Mutating a minibinder against a Porphyromonas DUF5606 protein

The starting design was an 86-residue minibinder that lay against its target with a long N-terminal loop and two helices. The target was a DUF5606 domain-containing protein from an uncultured Porphyromonas species. All structures and binding changes described here were predicted computationally, and none was confirmed by measurement.

Target sequence: MLKTILSVSGKPGLYRLLSQGKNNLIVESLQTGQRIPIHPKDRVVSLGDISMFTDAEDIALSEVLTRVHQRQSGAPFTDDLLKDGDALRSVFAEILPSYDRDRVYTSDIKKLFTWYNILVSAGITSFGEAEEDTRDH

Starting binder sequence: MRIKPSSIPYEEHMTEEDKKEMVLVLEDIKEMLRKLGSEELAREIEKEIEVFREFLENLPPEEEDEAMRMFYEIWDKYMKKVEELQ

Backbone model:
Amino acid sequence: MLKTILSVSGKPGLYRLLSQGKNNLIVESLQTGQRIPIHPKDRVVSLGDISMFTDAEDIALSEVLTRVHQRQSGAPFTDDLLKDGDALRSVFAEILPSYDRDRVYTSDIKKLFTWYNILVSAGITSFGEAEEDTRDH
Amino acid sequence: MRIKPSSIPYEEHMTEEDKKEMVLVLEDIKEMLRKLGSEELAREIEKEIEVFREFLENLPPEEEDEAMRMFYEIWDKYMKKVEELQ
């Protein structure tokens, strides 16, 4: 699950939580495997706490990543795609047609796809089960 | 993206798990120095790691802040040396 996968403000990439202590966290880079300390002043966000805006209910990042993985058949996105804003939006519209175009920025999509590349490269491919986006309106 | 409030709480005291991971952080630096060709710096940090490891044994609560200071002092010193060698 993504609860132990962290994004740290000011630091690129993703980290796995290894330990919590008195006024520190010890984390491991998913890209390099280096262990580093994280200070209380650093802002840390668990990927398990992230949702994306839709035209109805927000969708958990884990469900979005599951759909991305299915669409990609496990393959990473290329650097060329990550630099092409029109392609980013077009691909994401296939994955999550209901996404809120006013509140989900192209930079958010790029970040999501970059995180996907990091996760699959680190061998993390079980994000959670995908759920059909159903409404009981 | 929407982010819920953080749910990662800090502990009131140093835990044995965190102590082990802090030592491993420093061991990672030792290995980096060795890979960068500085066996001398690797031997230097090894001595400081051992002093730190001994300080962590039977650590009373009032010494926890000093242990944290010692850890960051070693980490800052040798990460600077790693950066100089890259």

The binder's N-terminal loop made backbone hydrogen bonds with the target's Asp49 and Ser51, then with Gln20 and Gly21. Its first helix crossed the target strands carrying Ser19, Ile26 and Arg35, and its third helix set aromatic side chains against the target's Pro37. Each candidate was compared with the working design, meaning the best one so far, which at first was this starting design.

The predicted effect of Arg2Trp, near the tip of the binder's loop, was weaker binding. Arginine had formed a salt bridge with the target's Asp58, packed against Phe53 and made a backbone hydrogen bond with Ser51. Tryptophan only rested against Ser51, and the binder's Met1 also lost touch with the target's Leu112. A neutral ring cannot replace a charge pair, and this one apparently disturbed the backbone pairing too. Arginine stayed.

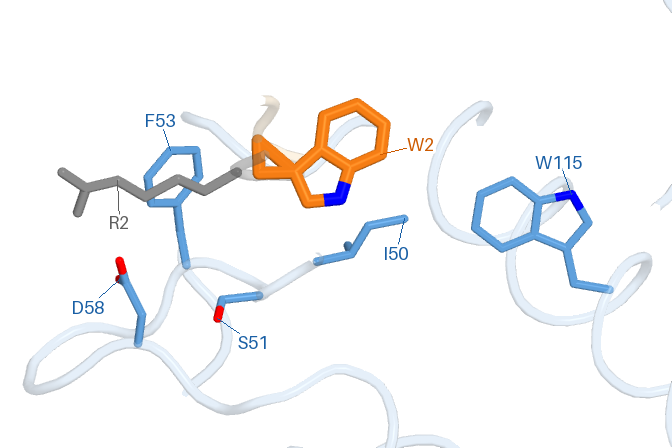
Arg2Trp near the target's Ile50, Ser51, Phe53, Asp58 and Trp115, with the old side chain in gray, the new one in orange and target residues in blue. Here and below, any dashes link polar atoms that lie close in one sampled model; the text follows the consensus of the predictions, so the two can differ.

For Trp75Tyr, in the third helix, the model expected binding to fall. Both side chains packed against the target's Pro37, so the contact itself survived. Proline rings sit well on aromatic faces, and the broader face of tryptophan may have covered this one more fully. The working design kept Trp75.

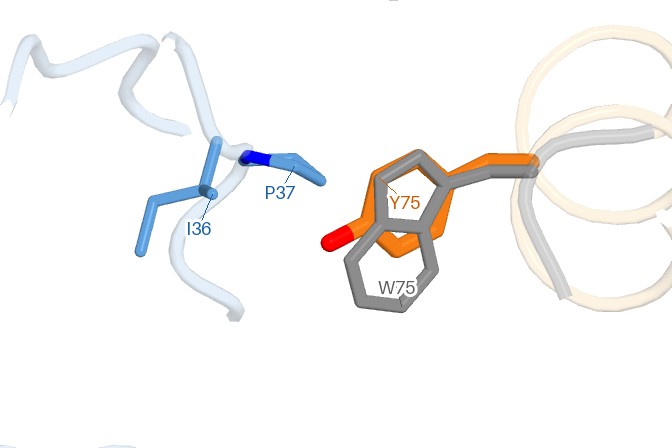
Trp75Tyr beside the target's Ile36 and Pro37.

Against the working design, the Glu21Asp candidate won on predicted affinity. In the first helix, glutamate had touched the target's Leu18, Ser19 and Ile26 and formed a salt bridge with Arg35. Aspartate, shorter by one carbon, kept the Ile26 contact and made a hydrogen bond to Ser19. The salt bridge and Leu18 contact went, as did the touch between the binder's Glu17 and the target's Ser19. A short side chain well placed for the serine was plausibly worth more than a flexible one reaching for the arginine. This candidate became the working design.

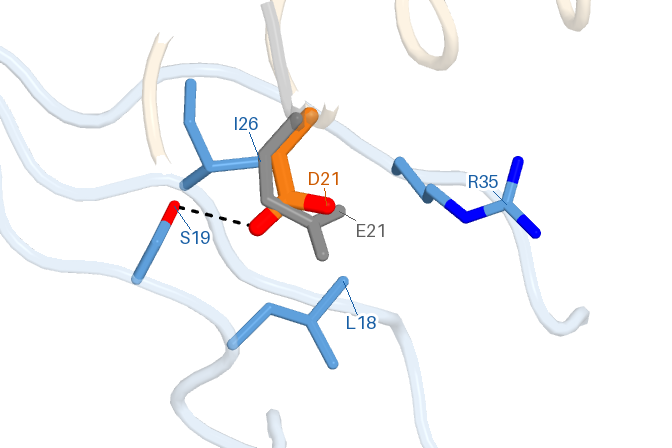
Glu21Asp among the target's Leu18, Ser19, Ile26 and Arg35.

Predicted binding after Glu12Pro was about the same. This loop position only grazed the target's Lys22 with either residue. Proline removes a charge and restricts the backbone, but neither change seemed to matter so far out on the edge of the interface. The mutation was not carried forward.

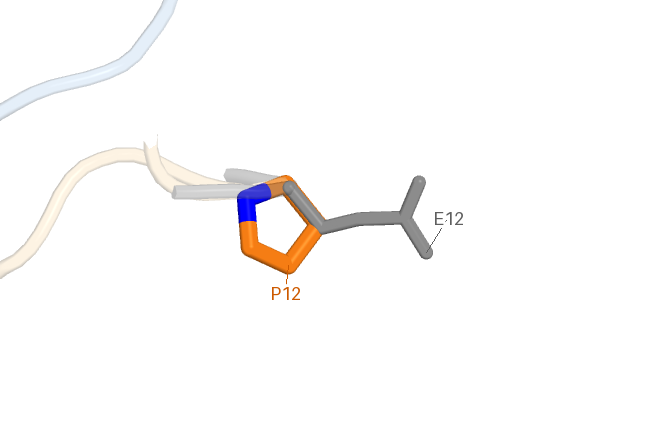
Glu12Pro, with no target residue close enough to be drawn.

The interaction made by the Met14Gln candidate was predicted to lose strength against the working design. Methionine, in the binder's loop, had barely reached the target's Lys22, and glutamine only brushed Gly21 and Lys22. Elsewhere, the binder's Ser7 gained hydrogen bonds to the target's Asp49, and Glu11 met the target's Gln20. In the first helix, however, Val25 lost the target's Ile36, and Asp28 lost its packing and backbone hydrogen bond with the target's Arg35. A polar residue here may have shifted how the loop and helix sat together. Met14 was retained.

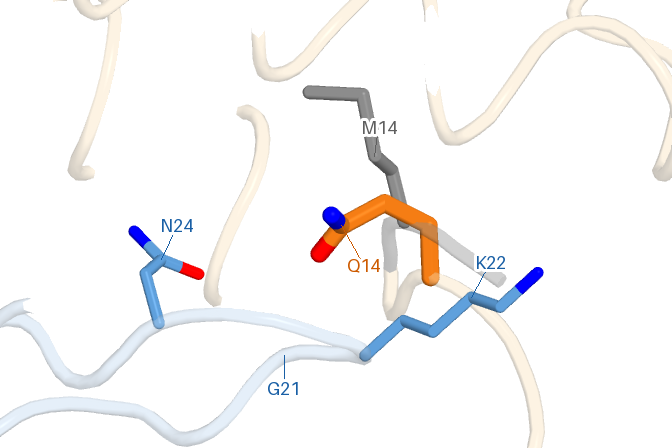
Met14Gln near the target's Gly21, Lys22 and Asn24.

With Ser7Glu, the binder held the target about as firmly in the model. Neither residue made steady contact from this loop position. The neighboring Ser6 gained a hydrogen bond to the backbone of the target's Ser46, which brought no evident benefit, and the working design went unchanged.

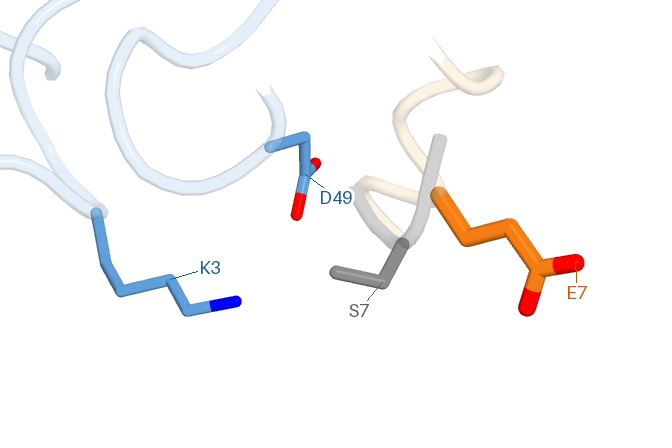
Ser7Glu near the target's Lys3 and Asp49.

The expected effect of Leu24Val, in the first helix, was to weaken binding. Valine still touched the target's Arg35, as leucine had, but the binder's Asp28 lost its packing against that arginine and its hydrogen bond to the arginine's backbone. Valine is shorter and branches right beside the backbone, which suits a helix less well. Either feature could have altered the fit, and leucine stayed.

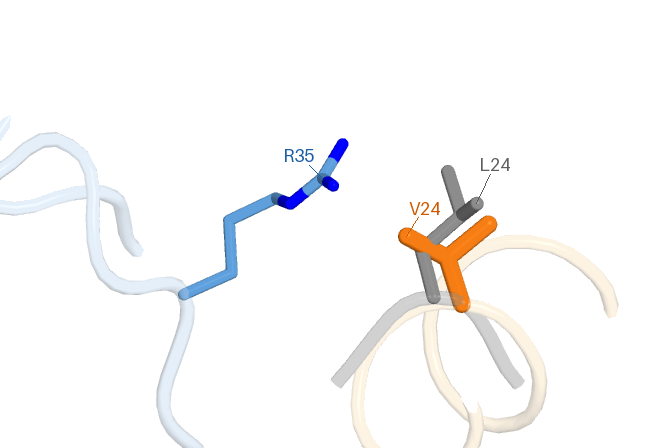
Leu24Val beside the target's Arg35.

For Tyr72Lys, the model expected a drop in binding. From the third helix, tyrosine had packed against the target's Pro37 and His39, whereas lysine found no steady partner. The binder's Asp28 also stopped packing against the target's Arg35. A flexible, charged chain was probably a poor substitute for a flat ring on this patch, so the mutation was set aside.

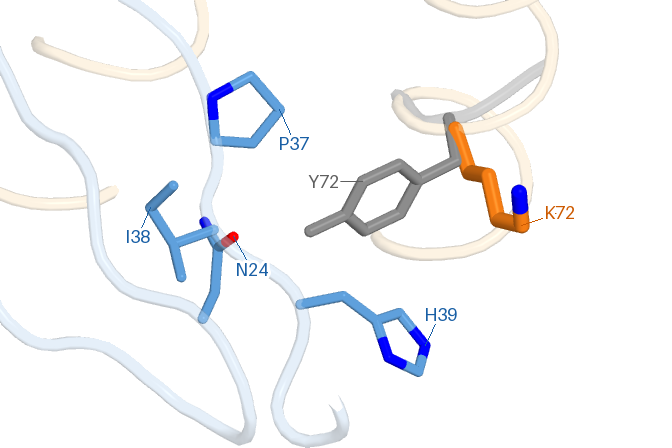
Tyr72Lys near the target's Asn24, Pro37, Ile38 and His39.

Against the working design, the Leu24Ile candidate lost on predicted affinity. Isoleucine kept the contact with the target's Arg35, but the binder's Asp28 lost the same contacts as it had with valine, and Val25 came away from the target's Ile36. Since isoleucine is as large as leucine, size alone could not explain both results. The branching next to the backbone, shared by valine and isoleucine, was the likelier cause. Leu24 again remained.

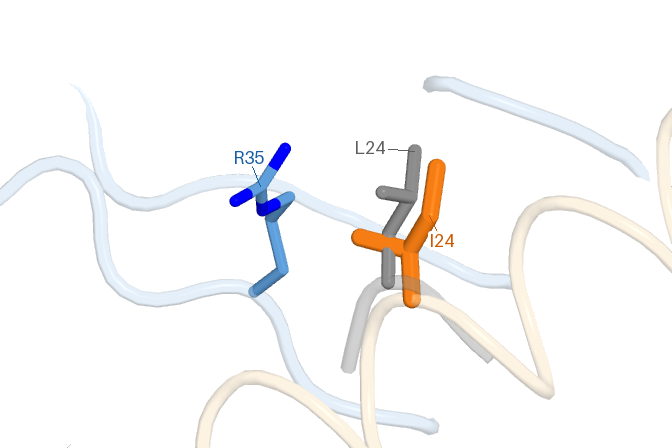
Leu24Ile beside the target's Arg35.

Binding after His13Trp was computed to be weaker. Both histidine and tryptophan made only glancing contact with the target's Lys22 from the binder's loop. The larger ring gained nothing at the interface, and the contacts did not explain the loss. The working design kept histidine.

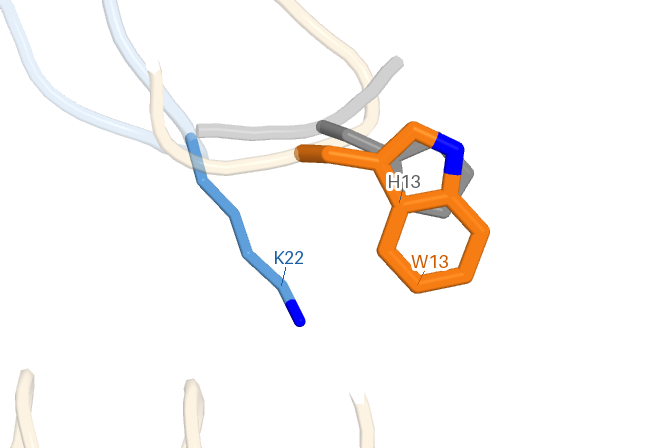
His13Trp near the target's Lys22.

The interaction made by the Asp18Phe candidate gained predicted strength over the working design. By this point, aspartate in the first helix was packing only against the target's Gly21. Phenylalanine spread across Ser19, Gln20, Gly21, Asn24, Leu25 and Ile26. The ring probably filled an underused surface, without the cost of shielding a charge from water.

Other contacts moved as well. The binder's Ser7 gained hydrogen bonds to the target's Asp49, and Ile8 traded the target's Gln20 for Val44. The binder's Glu64 and Asp65 lost their salt bridges to the target's Lys22, which the new packing apparently outweighed. The working design now carried Asp18Phe + Glu21Asp.

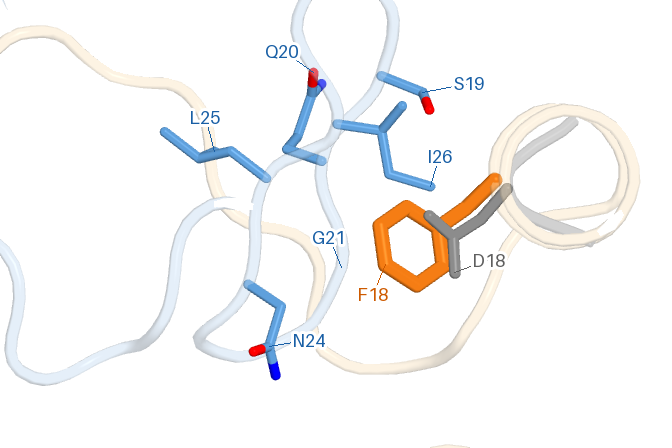
Asp18Phe against the target's Ser19, Gln20, Gly21, Asn24, Leu25 and Ile26.

With Met32Gln, the binder was predicted to grip the target about as firmly as before. Methionine in the first helix was now barely touching the target's Gln34, and glutamine formed a hydrogen bond with it. Such a bond may yield little when both amides could bond to water just as well. The mutation was not adopted.

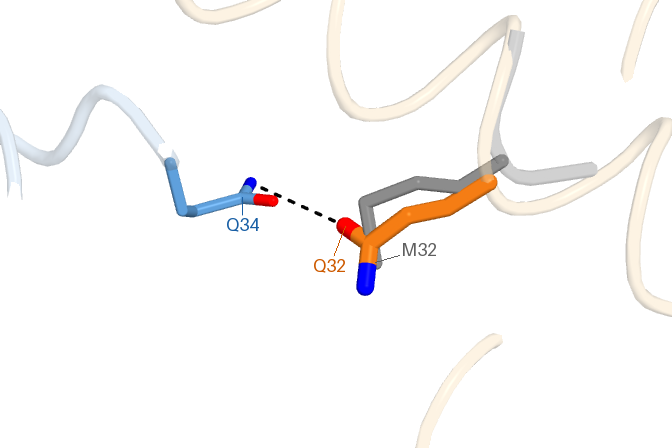
Met32Gln beside the target's Gln34.

The predicted effect of Ile8Val was that binding became neither stronger nor weaker. Isoleucine in the loop had packed against the target's Leu25 and Val44, while valine reached only Leu25. The binder's Ser7 also lost its backbone hydrogen bond to the target's Asp49. The position seemed to tolerate a slightly smaller hydrophobic residue, but with no gain, isoleucine stayed.

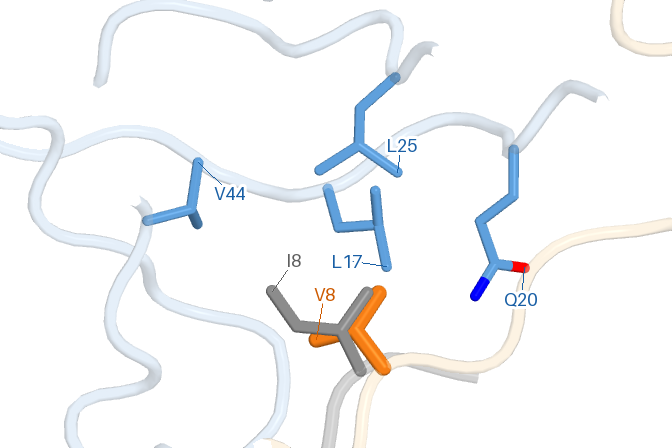
Ile8Val among the target's Leu17, Gln20, Leu25 and Val44.

For Met68Leu, in the third helix, the model expected binding to hold. Leucine packed against the target's Asn24 as methionine had, and the binder's Pro9 picked up a contact with the target's Gln20. These similarly sized nonpolar side chains appeared interchangeable here, and the working design kept methionine.

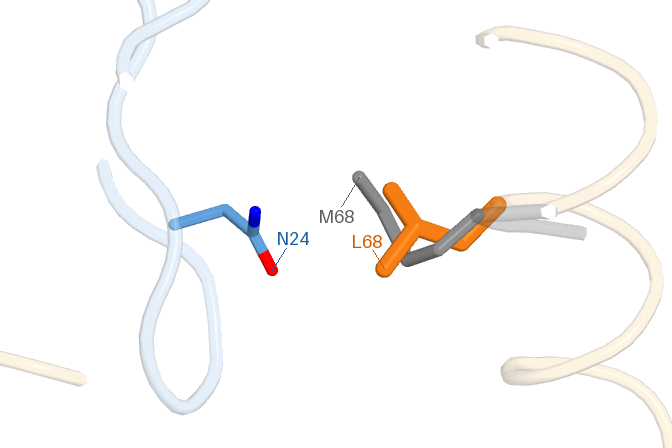
Met68Leu beside the target's Asn24.

Against the working design, the Met1Asn candidate roughly tied on predicted affinity. The terminal methionine had packed against the target's Ile50, Met52, Asp108 and Trp115, and asparagine retained only Met52. The binder's Tyr10 gained the target's Asn24, while Ser7 lost its hydrogen bonds to the target's Asp49 and Glu11 stopped packing on the target's Gln20. The contacts did not explain why so much could go at so little cost, though a mobile chain end may contribute less than it appears to. Met1 stayed.

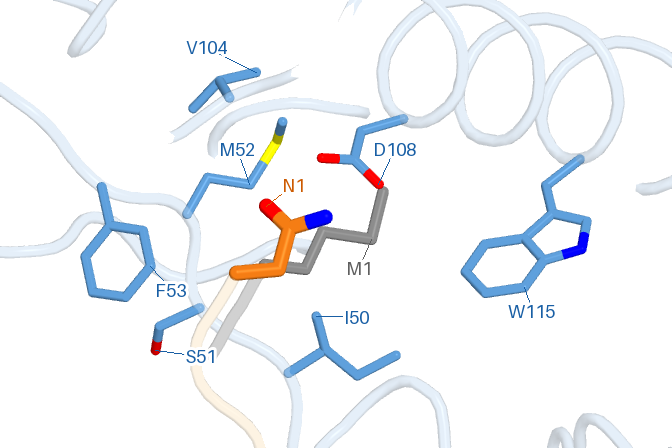
Met1Asn near the target's Ile50, Ser51, Met52, Phe53, Val104, Asp108 and Trp115.

Modelled binding after Met79Gln was essentially unchanged. From the third helix, either side chain only skimmed the target's Gln34, so there was presumably little to gain or lose by making it polar. The mutation was left out.

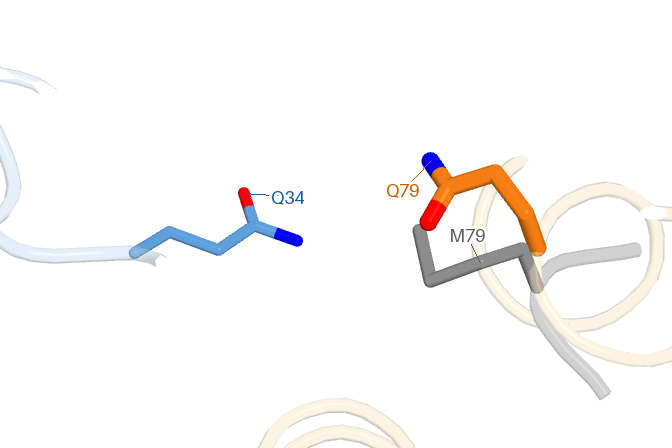
Met79Gln near the target's Gln34.

The interaction made by the Glu11Gln candidate was predicted to keep about the strength of the working design. Glutamate in the loop had packed against the target's Gln20 and made a backbone hydrogen bond with Gly21. Glutamine kept both, adding packing on Gly21 and a backbone hydrogen bond with Lys22. The position seemed to work largely through its backbone, with little need for the charge. Glu11 remained.

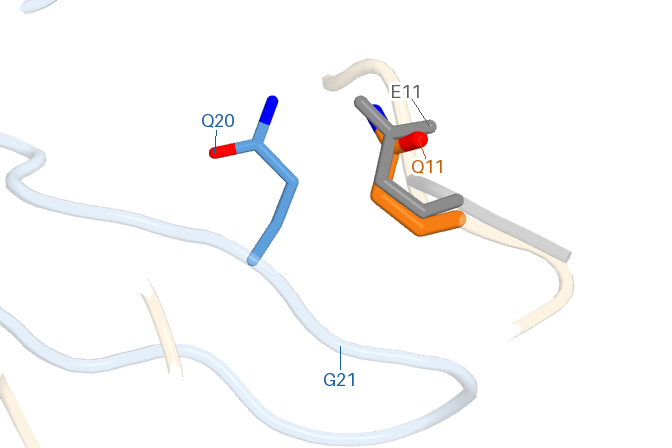
Glu11Gln beside the target's Gln20 and Gly21.

The best design overall was therefore Asp18Phe + Glu21Asp. It was predicted to bind far better than the starting design, and its interface was modelled with confidence.

Final binder sequence: MRIKPSSIPYEEHMTEEFKKDMVLVLEDIKEMLRKLGSEELAREIEKEIEVFREFLENLPPEEEDEAMRMFYEIWDKYMKKVEELQ

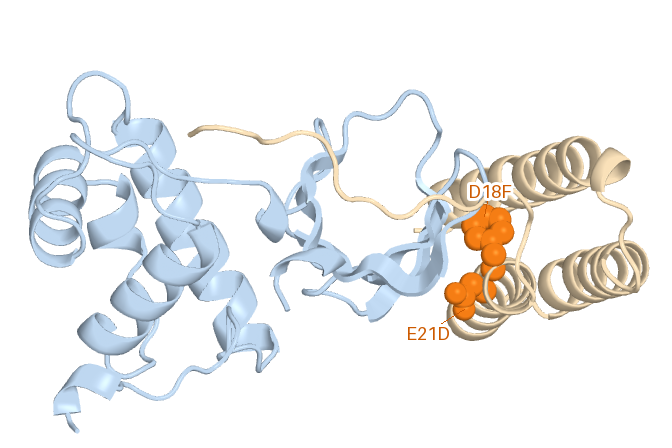
The final complex, with the target in pale blue, the binder in pale orange and the side chains changed by Asp18Phe + Glu21Asp as orange spheres.

For this target, the predictions favored a first helix fitted closely to the surface from the target's Ser19 to Ile26. That meant an aromatic ring at binder position 18 and a short aspartate at 21 to bond with the target's Ser19. Both predicted gains came despite lost salt bridges. At binder position 24, beside the target's Arg35, leucine was preferred to residues that branch next to the backbone.

On either side of that helix, the predictions favored arginine at binder position 2, paired with the target's Asp58, and large aromatic residues over the target's Pro37, namely tyrosine at 72 and tryptophan at 75. The substitutions to avoid were a bulky neutral ring at 2, lysine at 72 and a smaller ring at 75. Tryptophan at 13 and glutamine at 14 were also disfavored, even though those positions hardly touched the target. Binder positions 1, 7, 8, 11, 12, 32, 68 and 79 tolerated the mutations tried, and an extra hydrogen bond at these positions was not enough to improve predicted binding.